The target was the ADP-ribose pyrophosphatase YjhB, a NUDIX-family protein from Kitasatospora, and the binder was a nanobody. Residues are numbered sequentially along each chain shown.

Target sequence (possibly one domain of the protein): MHPNPLMPNPPARRVGGVVIAFNEAGDVLMVDPNYKDGWILPGGSAEKDEAPNEAAARHLLIETGLVLDLWELVAVDYAPVGEYPEGLNFVFNGGILKARQVDRIKTGEHLNGHRFVPMTELHEYAQPYQRQRIGQAWEARRDGKGLPLLIKGEPVG

Starting binder, the first parent: QVQLVESGGGLVQPGGSLRLSCAASGFTSTPSQTNWYRQVPGQGLEWVTSIFSGGSIVYADSVKGRFTVSRDNPKSTVSLQMNSLKPEDTGVYYCMALSGAYSGKEHWGQGTQVTVSS

Folding the sequences together gives this model.
Amino acid sequence: MHPNPLMPNPPARRVGGVVIAFNEAGDVLMVDPNYKDGWILPGGSAEKDEAPNEAAARHLLIETGLVLDLWELVAVDYAPVGEYPEGLNFVFNGGILKARQVDRIKTGEHLNGHRFVPMTELHEYAQPYQRQRIGQAWEARRDGKGLPLLIKGEPVG
Amino acid sequence: QVQLVESGGGLVQPGGSLRLSCAASGFTSTPSQTNWYRQVPGQGLEWVTSIFSGGSIVYADSVKGRFTVSRDNPKSTVSLQMNSLKPEDTGVYYCMALSGAYSGKEHWGQGTQVTVSS
């Protein structure tokens, strides 16, 4: 591949995948990592040559033991550099979990726990950008408004 | 009709090896994730390993370094090579995969018995 002479070394970006999944009461599944303040969606960074949906599924498995078919993208959230490198986070719909699936959840080794959080209580558990990411993705899907692009949870349009 | 069929179980002495196969049929495309579980006597179902269509693999801590999962896409087969087997590995081994682009329906095989005993 010949480099573009106008941009021979384009900047790299981290890619991540995260999952919005609900119990039958409509509460969202969140995890409490021991390396971050606040509760976040299950998920994490892609490895080299790993698609974001597979990264989401792999981290979901490691963090919760859940195996879900993560085909539906519900948001893309651009994160400028901060506590983590600059990157793109792909948000996938995990659907509504059956009680049997919820009962089998097993908290991963780098997590302090998991919890189903009502949408109205997210501010008590999640940092603002996490709460906005969840809310904006779900509202856009509910209302048929297409796939939102976010910047640290804030919609661009 | 979607089906998963496990084979390759048997009786083996501690320290021995077995190779399990999970043959898939009726899927419209390669499953995004194929999983091995085991039912240990007197205990619940335990996750063993998963292989993703893109090549990523995850193992349970109890089997890392001893078990190797692989996939042969032309044959629609996922294999589990089990080395350095211990009595604790005894159980019924199941493969599971999700199907459908629009749902996460779980498809389970019927299981194959692995017995590690003197």

No binding was measured for this document: the structures and every effect described are computed predictions.

### Candidate 1: Gln33Arg + Tyr102Ser

Two substitutions were made in the starting binder. Gln33, in CDR1, made only light contact with target Ala57, Leu61 and Val67. Tyr102, in CDR3, packed against target Trp71. For Gln33Arg + Tyr102Ser, predicted binding to the target was much lower, and the starting binder remained the parent. The model gave no reliable placement for the pair, so the new contacts cannot be described. Serine is too small to replace the aromatic surface that tyrosine offered Trp71, which may have contributed, but the two changes were not separated.

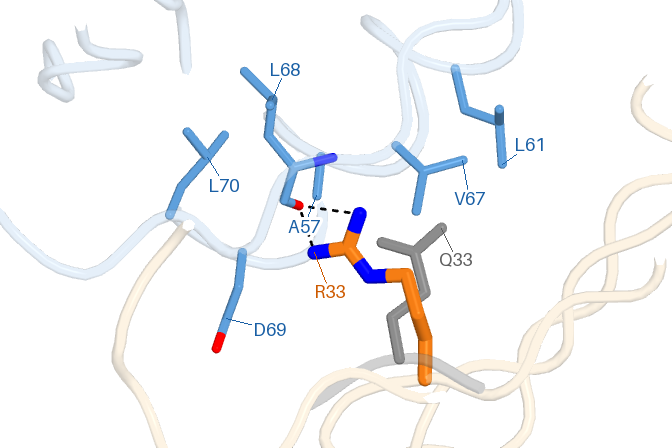
Close-up of Gln33Arg near target Ala57, Leu61, Val67, Leu68 and Asp69, with the old side chain in gray, the new one in orange and the target's residues in blue. Throughout, dashed lines are the polar contacts of just the one model drawn; the discussion ignores those that don't recur across predictions.

### Candidate 2: Ser50Val

Ser50, on the CDR2 side of the interface, lightly touched target Leu61. With Ser50Val installed, the binder was predicted to prove an equivalent one, and the parent was kept. Val50 touched Leu61 no more closely than serine had. Elsewhere, the side chain of Gln33 gained a hydrogen bond to the backbone of target Leu68, while Asn35, Met96 and Leu98 lost their packing on target Val67. These shifts may have offset one another.

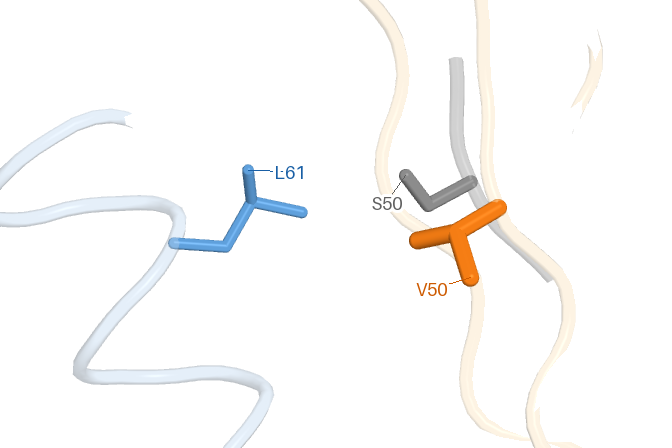
Close-up of Ser50Val beside target Leu61.

### Candidate 3: Ser53Arg + Gly54Ser

Both positions lie in CDR2, facing an acidic stretch of the target. Ser53 hydrogen-bonded to target Glu54, and Gly54 did so through its backbone. The Ser53Arg + Gly54Ser variant, modelled in complex with the target, was seemingly a stronger binder, and it became the new parent. Arg53 formed a salt bridge with target Glu54, and Ser54 packed against target Glu50. Phe52 and Val58 gained packing on target Leu61, although Ser56 lost its hydrogen bond to Glu50. Opposite charges at Arg53 and Glu54 offer a likely reason, but this candidate could not divide the gain between its two substitutions.

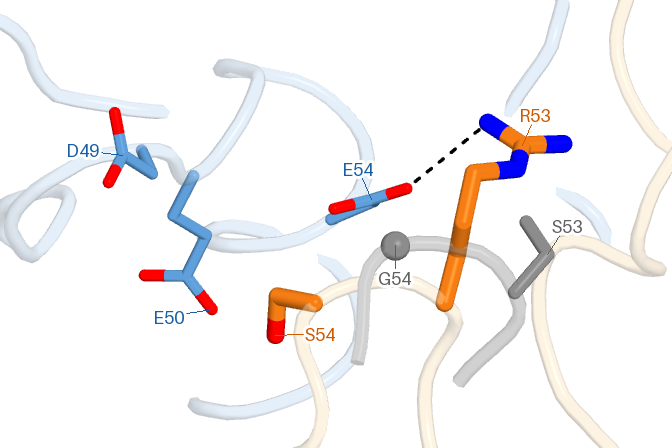
Close-up of Ser53Arg and Gly54Ser with target Asp49, Glu50 and Glu54.

### Candidate 4: Arg53Asn

This substitution replaced the arginine that formed the salt bridge with target Glu54. The binder was altered by Arg53Asn, and its predicted grip on the target was thereby loosened, so Arg53 stayed in the parent. Asn53 made only slight contact with Glu54. Ser54 compensated in part, hydrogen-bonding to Glu54 through both backbone and side chain, and Leu98 packed on target Leu68. Asparagine is polar but uncharged, so the lost charge pairing probably mattered.

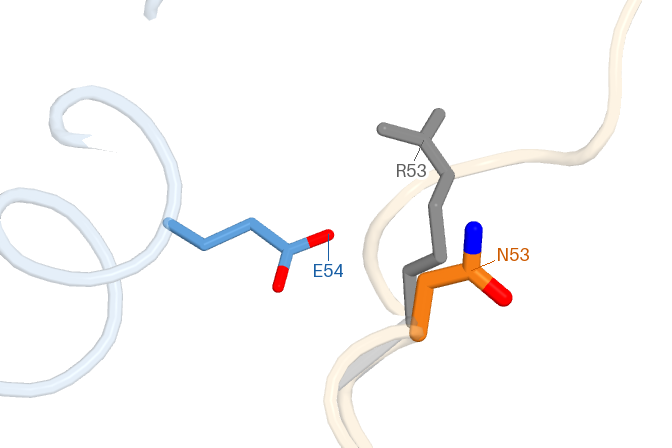
Close-up of Arg53Asn beside target Glu54.

### Candidate 5: Arg53Asn + Val58Ser

The same change at position 53 was joined by one at Val58, a CDR2 residue packed on target Leu61 and Ile62. For Arg53Asn + Val58Ser, predicted binding to the target was much lower, and the parent did not change. No dependable pose emerged. Because Arg53Asn alone had given a smaller predicted loss, Val58Ser probably added to the damage: serine is small and polar, a poor substitute for valine against two greasy side chains.

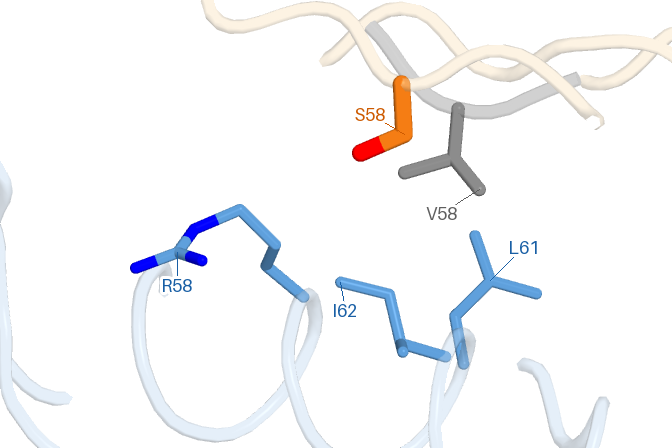
Close-up of Val58Ser near target Arg58, Leu61 and Ile62.

### Candidate 6: Ser32Gly + Ser56Asp

Ser32, in CDR1, lightly touched target Asp69. Ser56, in CDR2, lay close to target Glu47, Glu50 and Arg58 without firm contact. With Ser32Gly + Ser56Asp installed, the binder was predicted to prove a far inferior one, and both serines were retained. The modelled placement was too uncertain to interpret. An aspartate near two glutamates could have introduced repulsion, though Arg58 was also nearby and the effect of Ser32Gly was not isolated.

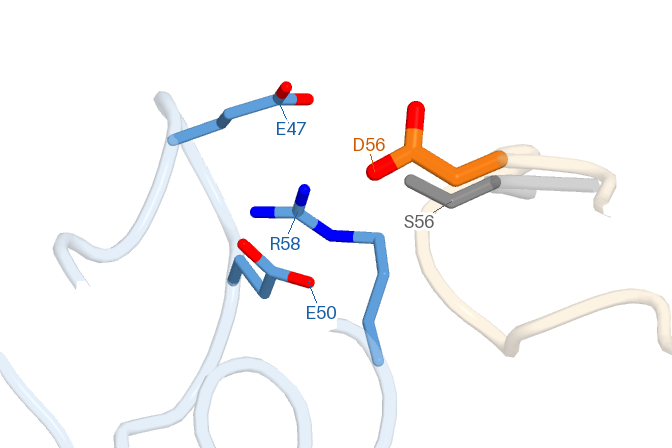
Close-up of Ser56Asp with target Glu47, Glu50 and Arg58.

### Candidate 7: Asn35His + Tyr102Met

In the parent, Asn35 of CDR1 only grazed target Val67, and Tyr102 of CDR3 only grazed target Trp71. The Asn35His + Tyr102Met variant, modelled in complex with the target, was seemingly a stronger binder, and both substitutions were carried forward. His35 now packed on Val67 and Met102 on Trp71, while the side chain of Gln33 hydrogen-bonded to the backbone of target Leu68. Fuller nonpolar contact is a plausible reason, but the separate contributions are unknown.

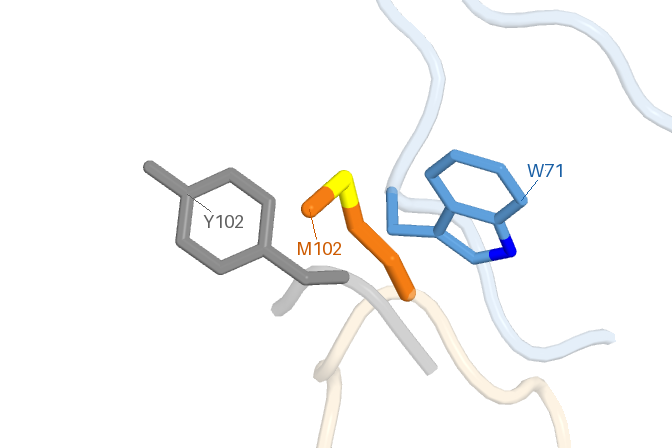
Close-up of Tyr102Met beside target Trp71.

### Candidate 8: Ser50Lys + Arg53Lys

Ser50 lightly touched target Leu61, and Arg53 held its salt bridge with target Glu54. The binder was altered by Ser50Lys + Arg53Lys, and its predicted grip on the target was thereby greatly loosened; the parent stood. No trustworthy pose was available. Lysine kept the positive charge at position 53, so a charged residue placed near the nonpolar Leu61 may have been the greater problem, but the pair leaves this open.

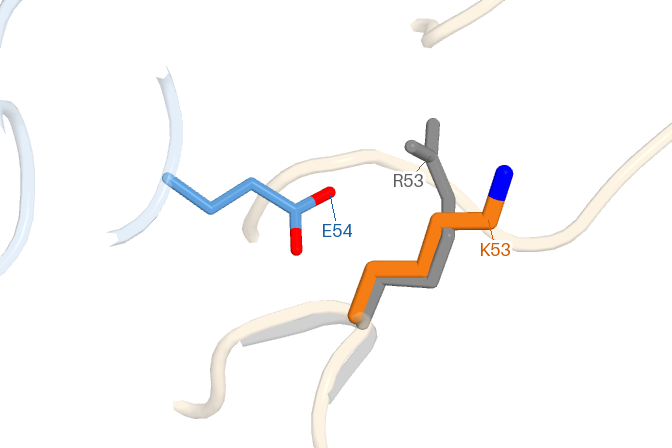
Close-up of Arg53Lys near target Glu54, with the variant laid onto the earlier design's pose.

### Candidate 9: Ser32Arg

In this parent, Ser32 hydrogen-bonded to target Glu54. For Ser32Arg, predicted binding to the target was much lower, and serine was kept. Arg32 packed on target Asp69 and formed a salt bridge with it. Ser54 and Ser56 also gained hydrogen bonds, to Glu54 and Glu50 respectively. Against this, Arg53 lost its salt bridge with Glu54, Phe52 its packing on Leu61, and Ser54 its packing on Glu50. The new charge pair did not rescue the prediction, and the contacts do not fully explain so large a drop.

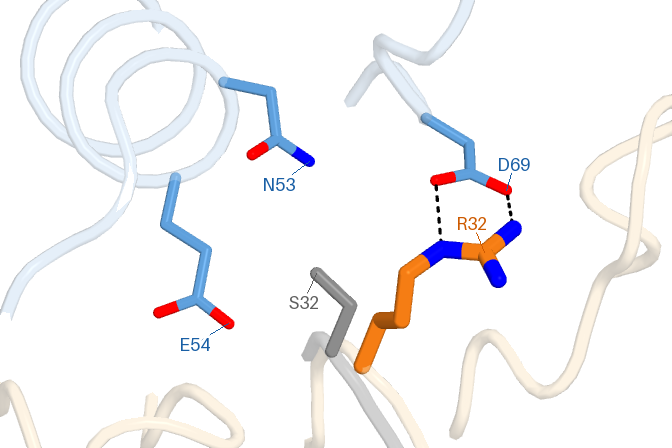
Close-up of Ser32Arg with target Asn53, Glu54 and Asp69.

### Candidate 10: Ser54Arg + Ser56Leu

Ser54 packed on target Glu50, and Ser56 hydrogen-bonded to target Glu47. With Ser54Arg + Ser56Leu installed, the binder was predicted to prove a far inferior one, so neither change was adopted. Arg54 packed on target Glu54 and formed a salt bridge with it, but Arg53 lost its own bridge to the same residue. Leu56 packed on Glu50, Phe52 on Glu54, and Met96 and Leu98 on Val67, while Phe52 and Val58 came away from Leu61. Leucine cannot replace the side-chain hydrogen bond of Ser56, which may be part of the reason.

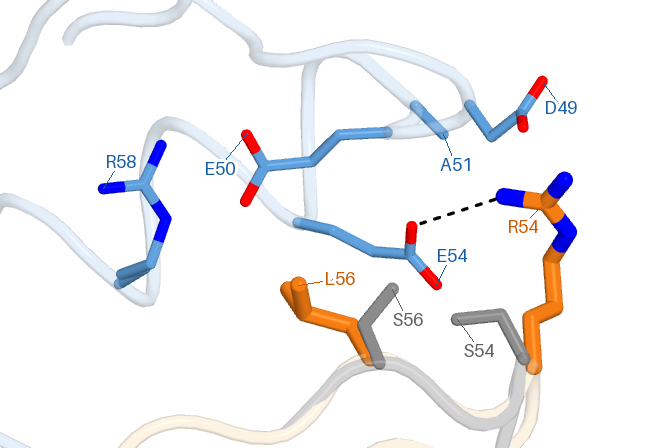
Close-up of Ser54Arg and Ser56Leu with target Asp49, Glu50, Ala51, Glu54 and Arg58, the old binder laid onto the new pose.

### Candidate 11: Ser32Thr + Ser54Gly

Ser32 and Ser54 again started from a hydrogen bond to target Glu54 and packing on target Glu50. The Ser32Thr + Ser54Gly variant, modelled in complex with the target, was seemingly no different as a binder, and the parent was retained. Thr32 hydrogen-bonded to target Asp69, and Gly54 to Glu54 through its backbone. Ser56 gained a hydrogen bond to Glu50, and Leu98 packed on Val67. Yet Arg53 lost its salt bridge, and Phe52 and Val58 their packing on Leu61. Those same three losses had accompanied the large predicted drop of candidate 10, so they cannot explain it by themselves.

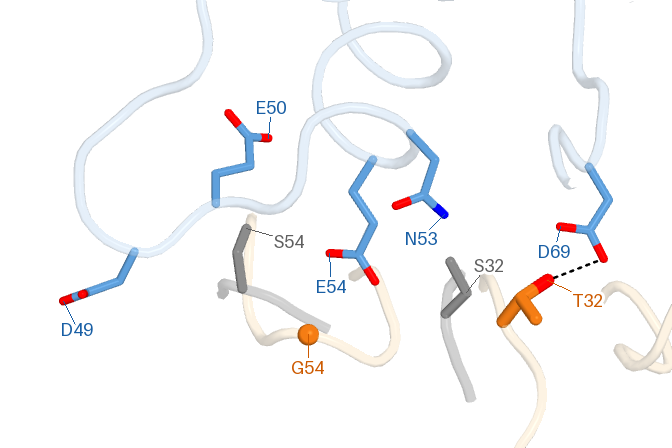
Close-up of Ser32Thr and Ser54Gly with target Asp49, Glu50, Asn53, Glu54 and Asp69.

### Candidate 12: Ser50Arg + Ser54Glu

Ser50 touched target Leu61 lightly, and Ser54 packed on target Glu50. The binder was altered by Ser50Arg + Ser54Glu, and its predicted grip on the target was thereby greatly loosened. The parent was unchanged, and no pose was secure enough to read. A glutamate at position 54 would have faced an already acidic surface, so like-charge repulsion is a reasonable suspicion, though Ser50Arg may have contributed.

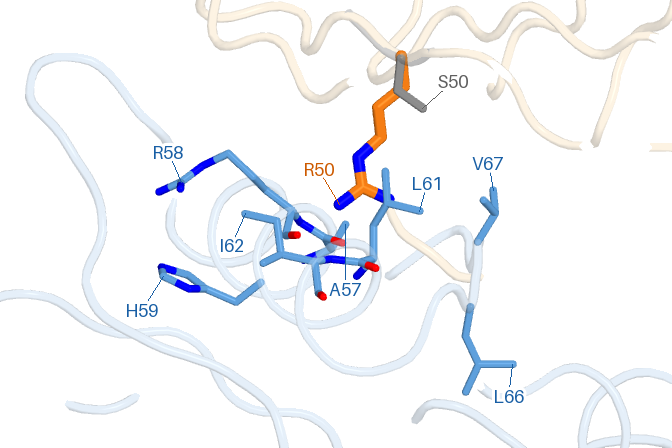
Close-up of Ser50Arg near target Ala57, Arg58, Leu61, Ile62 and Val67, with the variant laid onto the earlier design's pose.

### Candidate 13: Ser103Gly

Ser103, in CDR3, had no lasting contact with the target. For Ser103Gly, predicted binding to the target was higher, and the substitution entered the parent. Gly103 lightly touched target Trp71, and Arg53 added packing on target Glu54 to its salt bridge. The smaller residue may have eased the fit beside Trp71, but the contacts explain little of the gain.

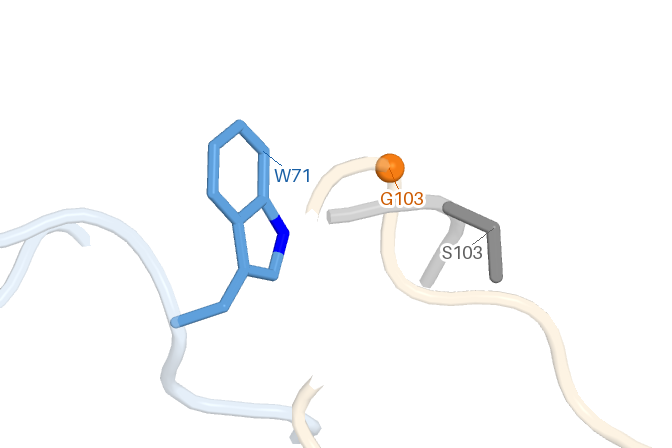
Close-up of Ser103Gly near target Trp71.

### Candidate 14: Ser32Asn

The Ser32 side chain still hydrogen-bonded to target Glu54. With Ser32Asn installed, the binder was predicted to prove an inferior one, and serine remained. Asn32 only brushed target Asp69. Phe52 packed on Glu54, and Ser54 hydrogen-bonded to it through backbone and side chain, but Arg53 lost both its packing and its salt bridge there, and Ser54 left Glu50. The larger asparagine did not replace serine's hydrogen bond, which may account for part of the loss.

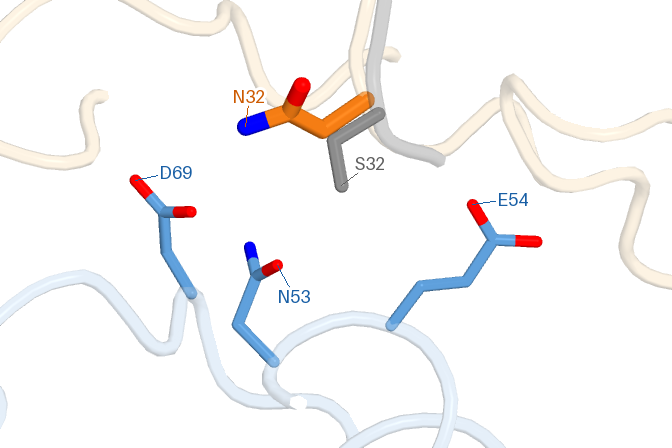
Close-up of Ser32Asn with target Asn53, Glu54 and Asp69.

### Candidate 15: Arg53Gly + Leu98Lys

Arg53 packed on and formed a salt bridge with target Glu54, and Leu98, in CDR3, packed on target Asp69. The Arg53Gly + Leu98Lys variant, modelled in complex with the target, was seemingly a far weaker binder, and the parent was kept. Gly53 and Ser54 hydrogen-bonded to Glu54, and Ser56 to Glu50. Lys98 still packed on Asp69, but Ser32 lost its hydrogen bond, and Phe52 and Val58 their packing on Leu61. Glycine has no side chain to carry the charge of Arg53, a probable part of the cost; the share due to Leu98Lys is unknown.

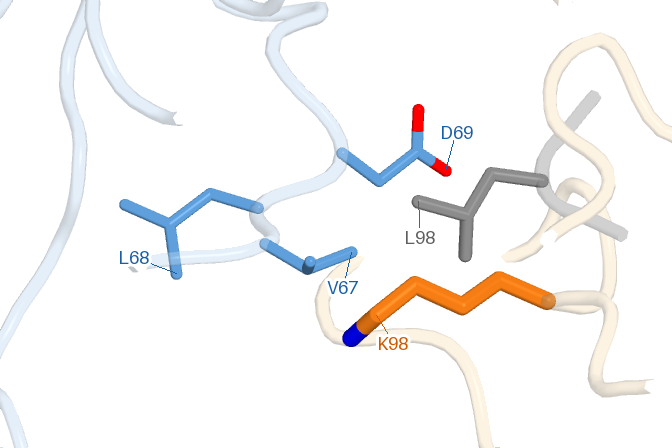
Close-up of Leu98Lys near target Val67, Leu68 and Asp69.

### Candidate 16: Gln33Arg

Here the first candidate's change at position 33 was tested alone, in a parent where the Gln33 side chain hydrogen-bonded to the backbone of target Leu68. The binder was altered by Gln33Arg, and its predicted grip on the target was thereby greatly loosened, so glutamine stayed. Arg33 kept that hydrogen bond and added a salt bridge with target Asp69, while Gly100 lost its backbone hydrogen bond to Asp69. The larger, charged side chain may have fitted poorly, but the contacts do not account for the size of the drop.

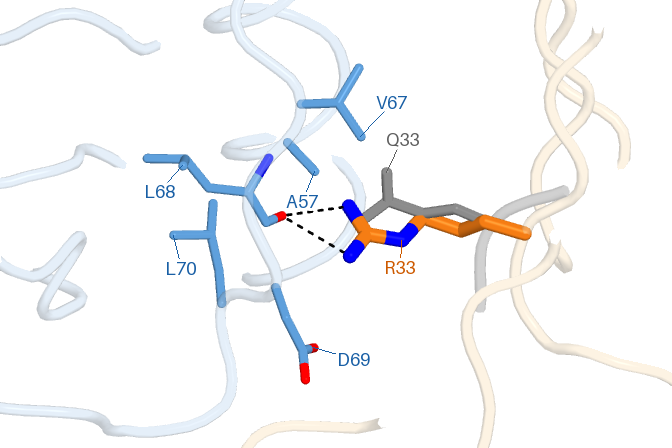
Close-up of Gln33Arg with target Ala57, Val67, Leu68, Asp69 and Leu70.

### Candidate 17: Gln33Tyr

The same glutamine, with its hydrogen bond to the Leu68 backbone, was replaced by an aromatic residue. For Gln33Tyr, predicted binding to the target was much lower, and the parent stood. The pose was too doubtful to show what Tyr33 touched. Its bulkier ring may not have suited the space glutamine occupied.

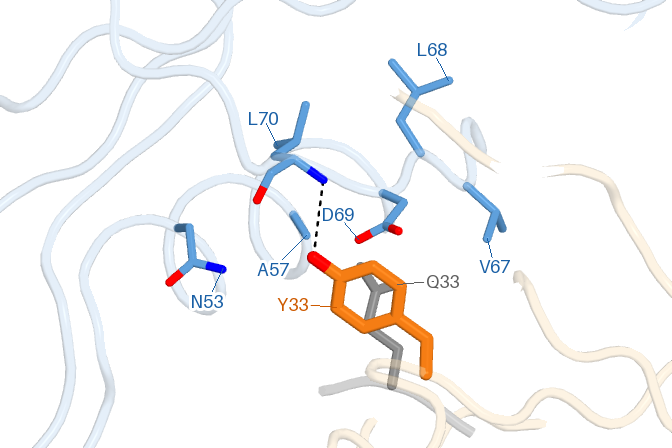
Close-up of Gln33Tyr with target Asn53, Ala57, Val67, Leu68 and Asp69.

### The best design

The overall best was the parent left by candidate 13, carrying Asn35His, Ser53Arg, Gly54Ser, Tyr102Met and Ser103Gly. It was predicted to bind far better than the starting binder.

Final binder sequence: QVQLVESGGGLVQPGGSLRLSCAASGFTSTPSQTHWYRQVPGQGLEWVTSIFRSGSIVYADSVKGRFTVSRDNPKSTVSLQMNSLKPEDTGVYYCMALSGAMGGKEHWGQGTQVTVSS

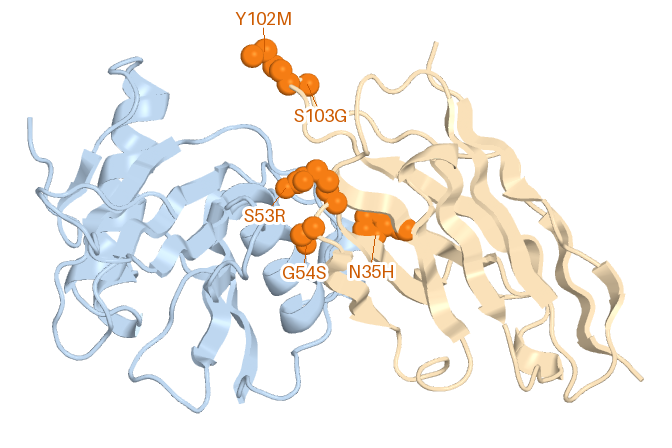
The whole final complex, with the target in pale blue, the binder in pale orange and the side chains that differ from the start as orange spheres.

### What this target wants from a binder

The predictions favored a positive side chain at position 53 to meet target Glu54. Arginine served best there: asparagine alone was predicted to be worse, while lysine and glycine failed only in pairs. Around it, small polar residues suited the acidic surface. Ser54 arrived with Arg53, and glycine was tolerated there alongside Ser32Thr; arginine and glutamate appeared only in pairs that fared badly. Ser56 is also best kept, since aspartate and leucine both came in failing pairs.

In CDR1, Ser32 and Gln33 deserve protection. Asparagine and arginine at position 32 lowered predicted binding, whereas threonine was tolerated in its pair. At position 33, both arginine and tyrosine cost heavily.

Nonpolar contact carried the rest. Val58 belongs against Leu61 and Ile62, and Leu98 is the safer choice beside Asp69. His35 on Val67 and Met102 on Trp71 were favored together, and Gly103 on its own. Position 50 accepted valine without gain, and its charged replacements appeared only in failing pairs.

The broadest caution concerns added charge: arginine at position 32 or 33 gained a salt bridge with Asp69, yet predicted binding fell sharply. A new contact is worth little if the rest of the interface does not hold.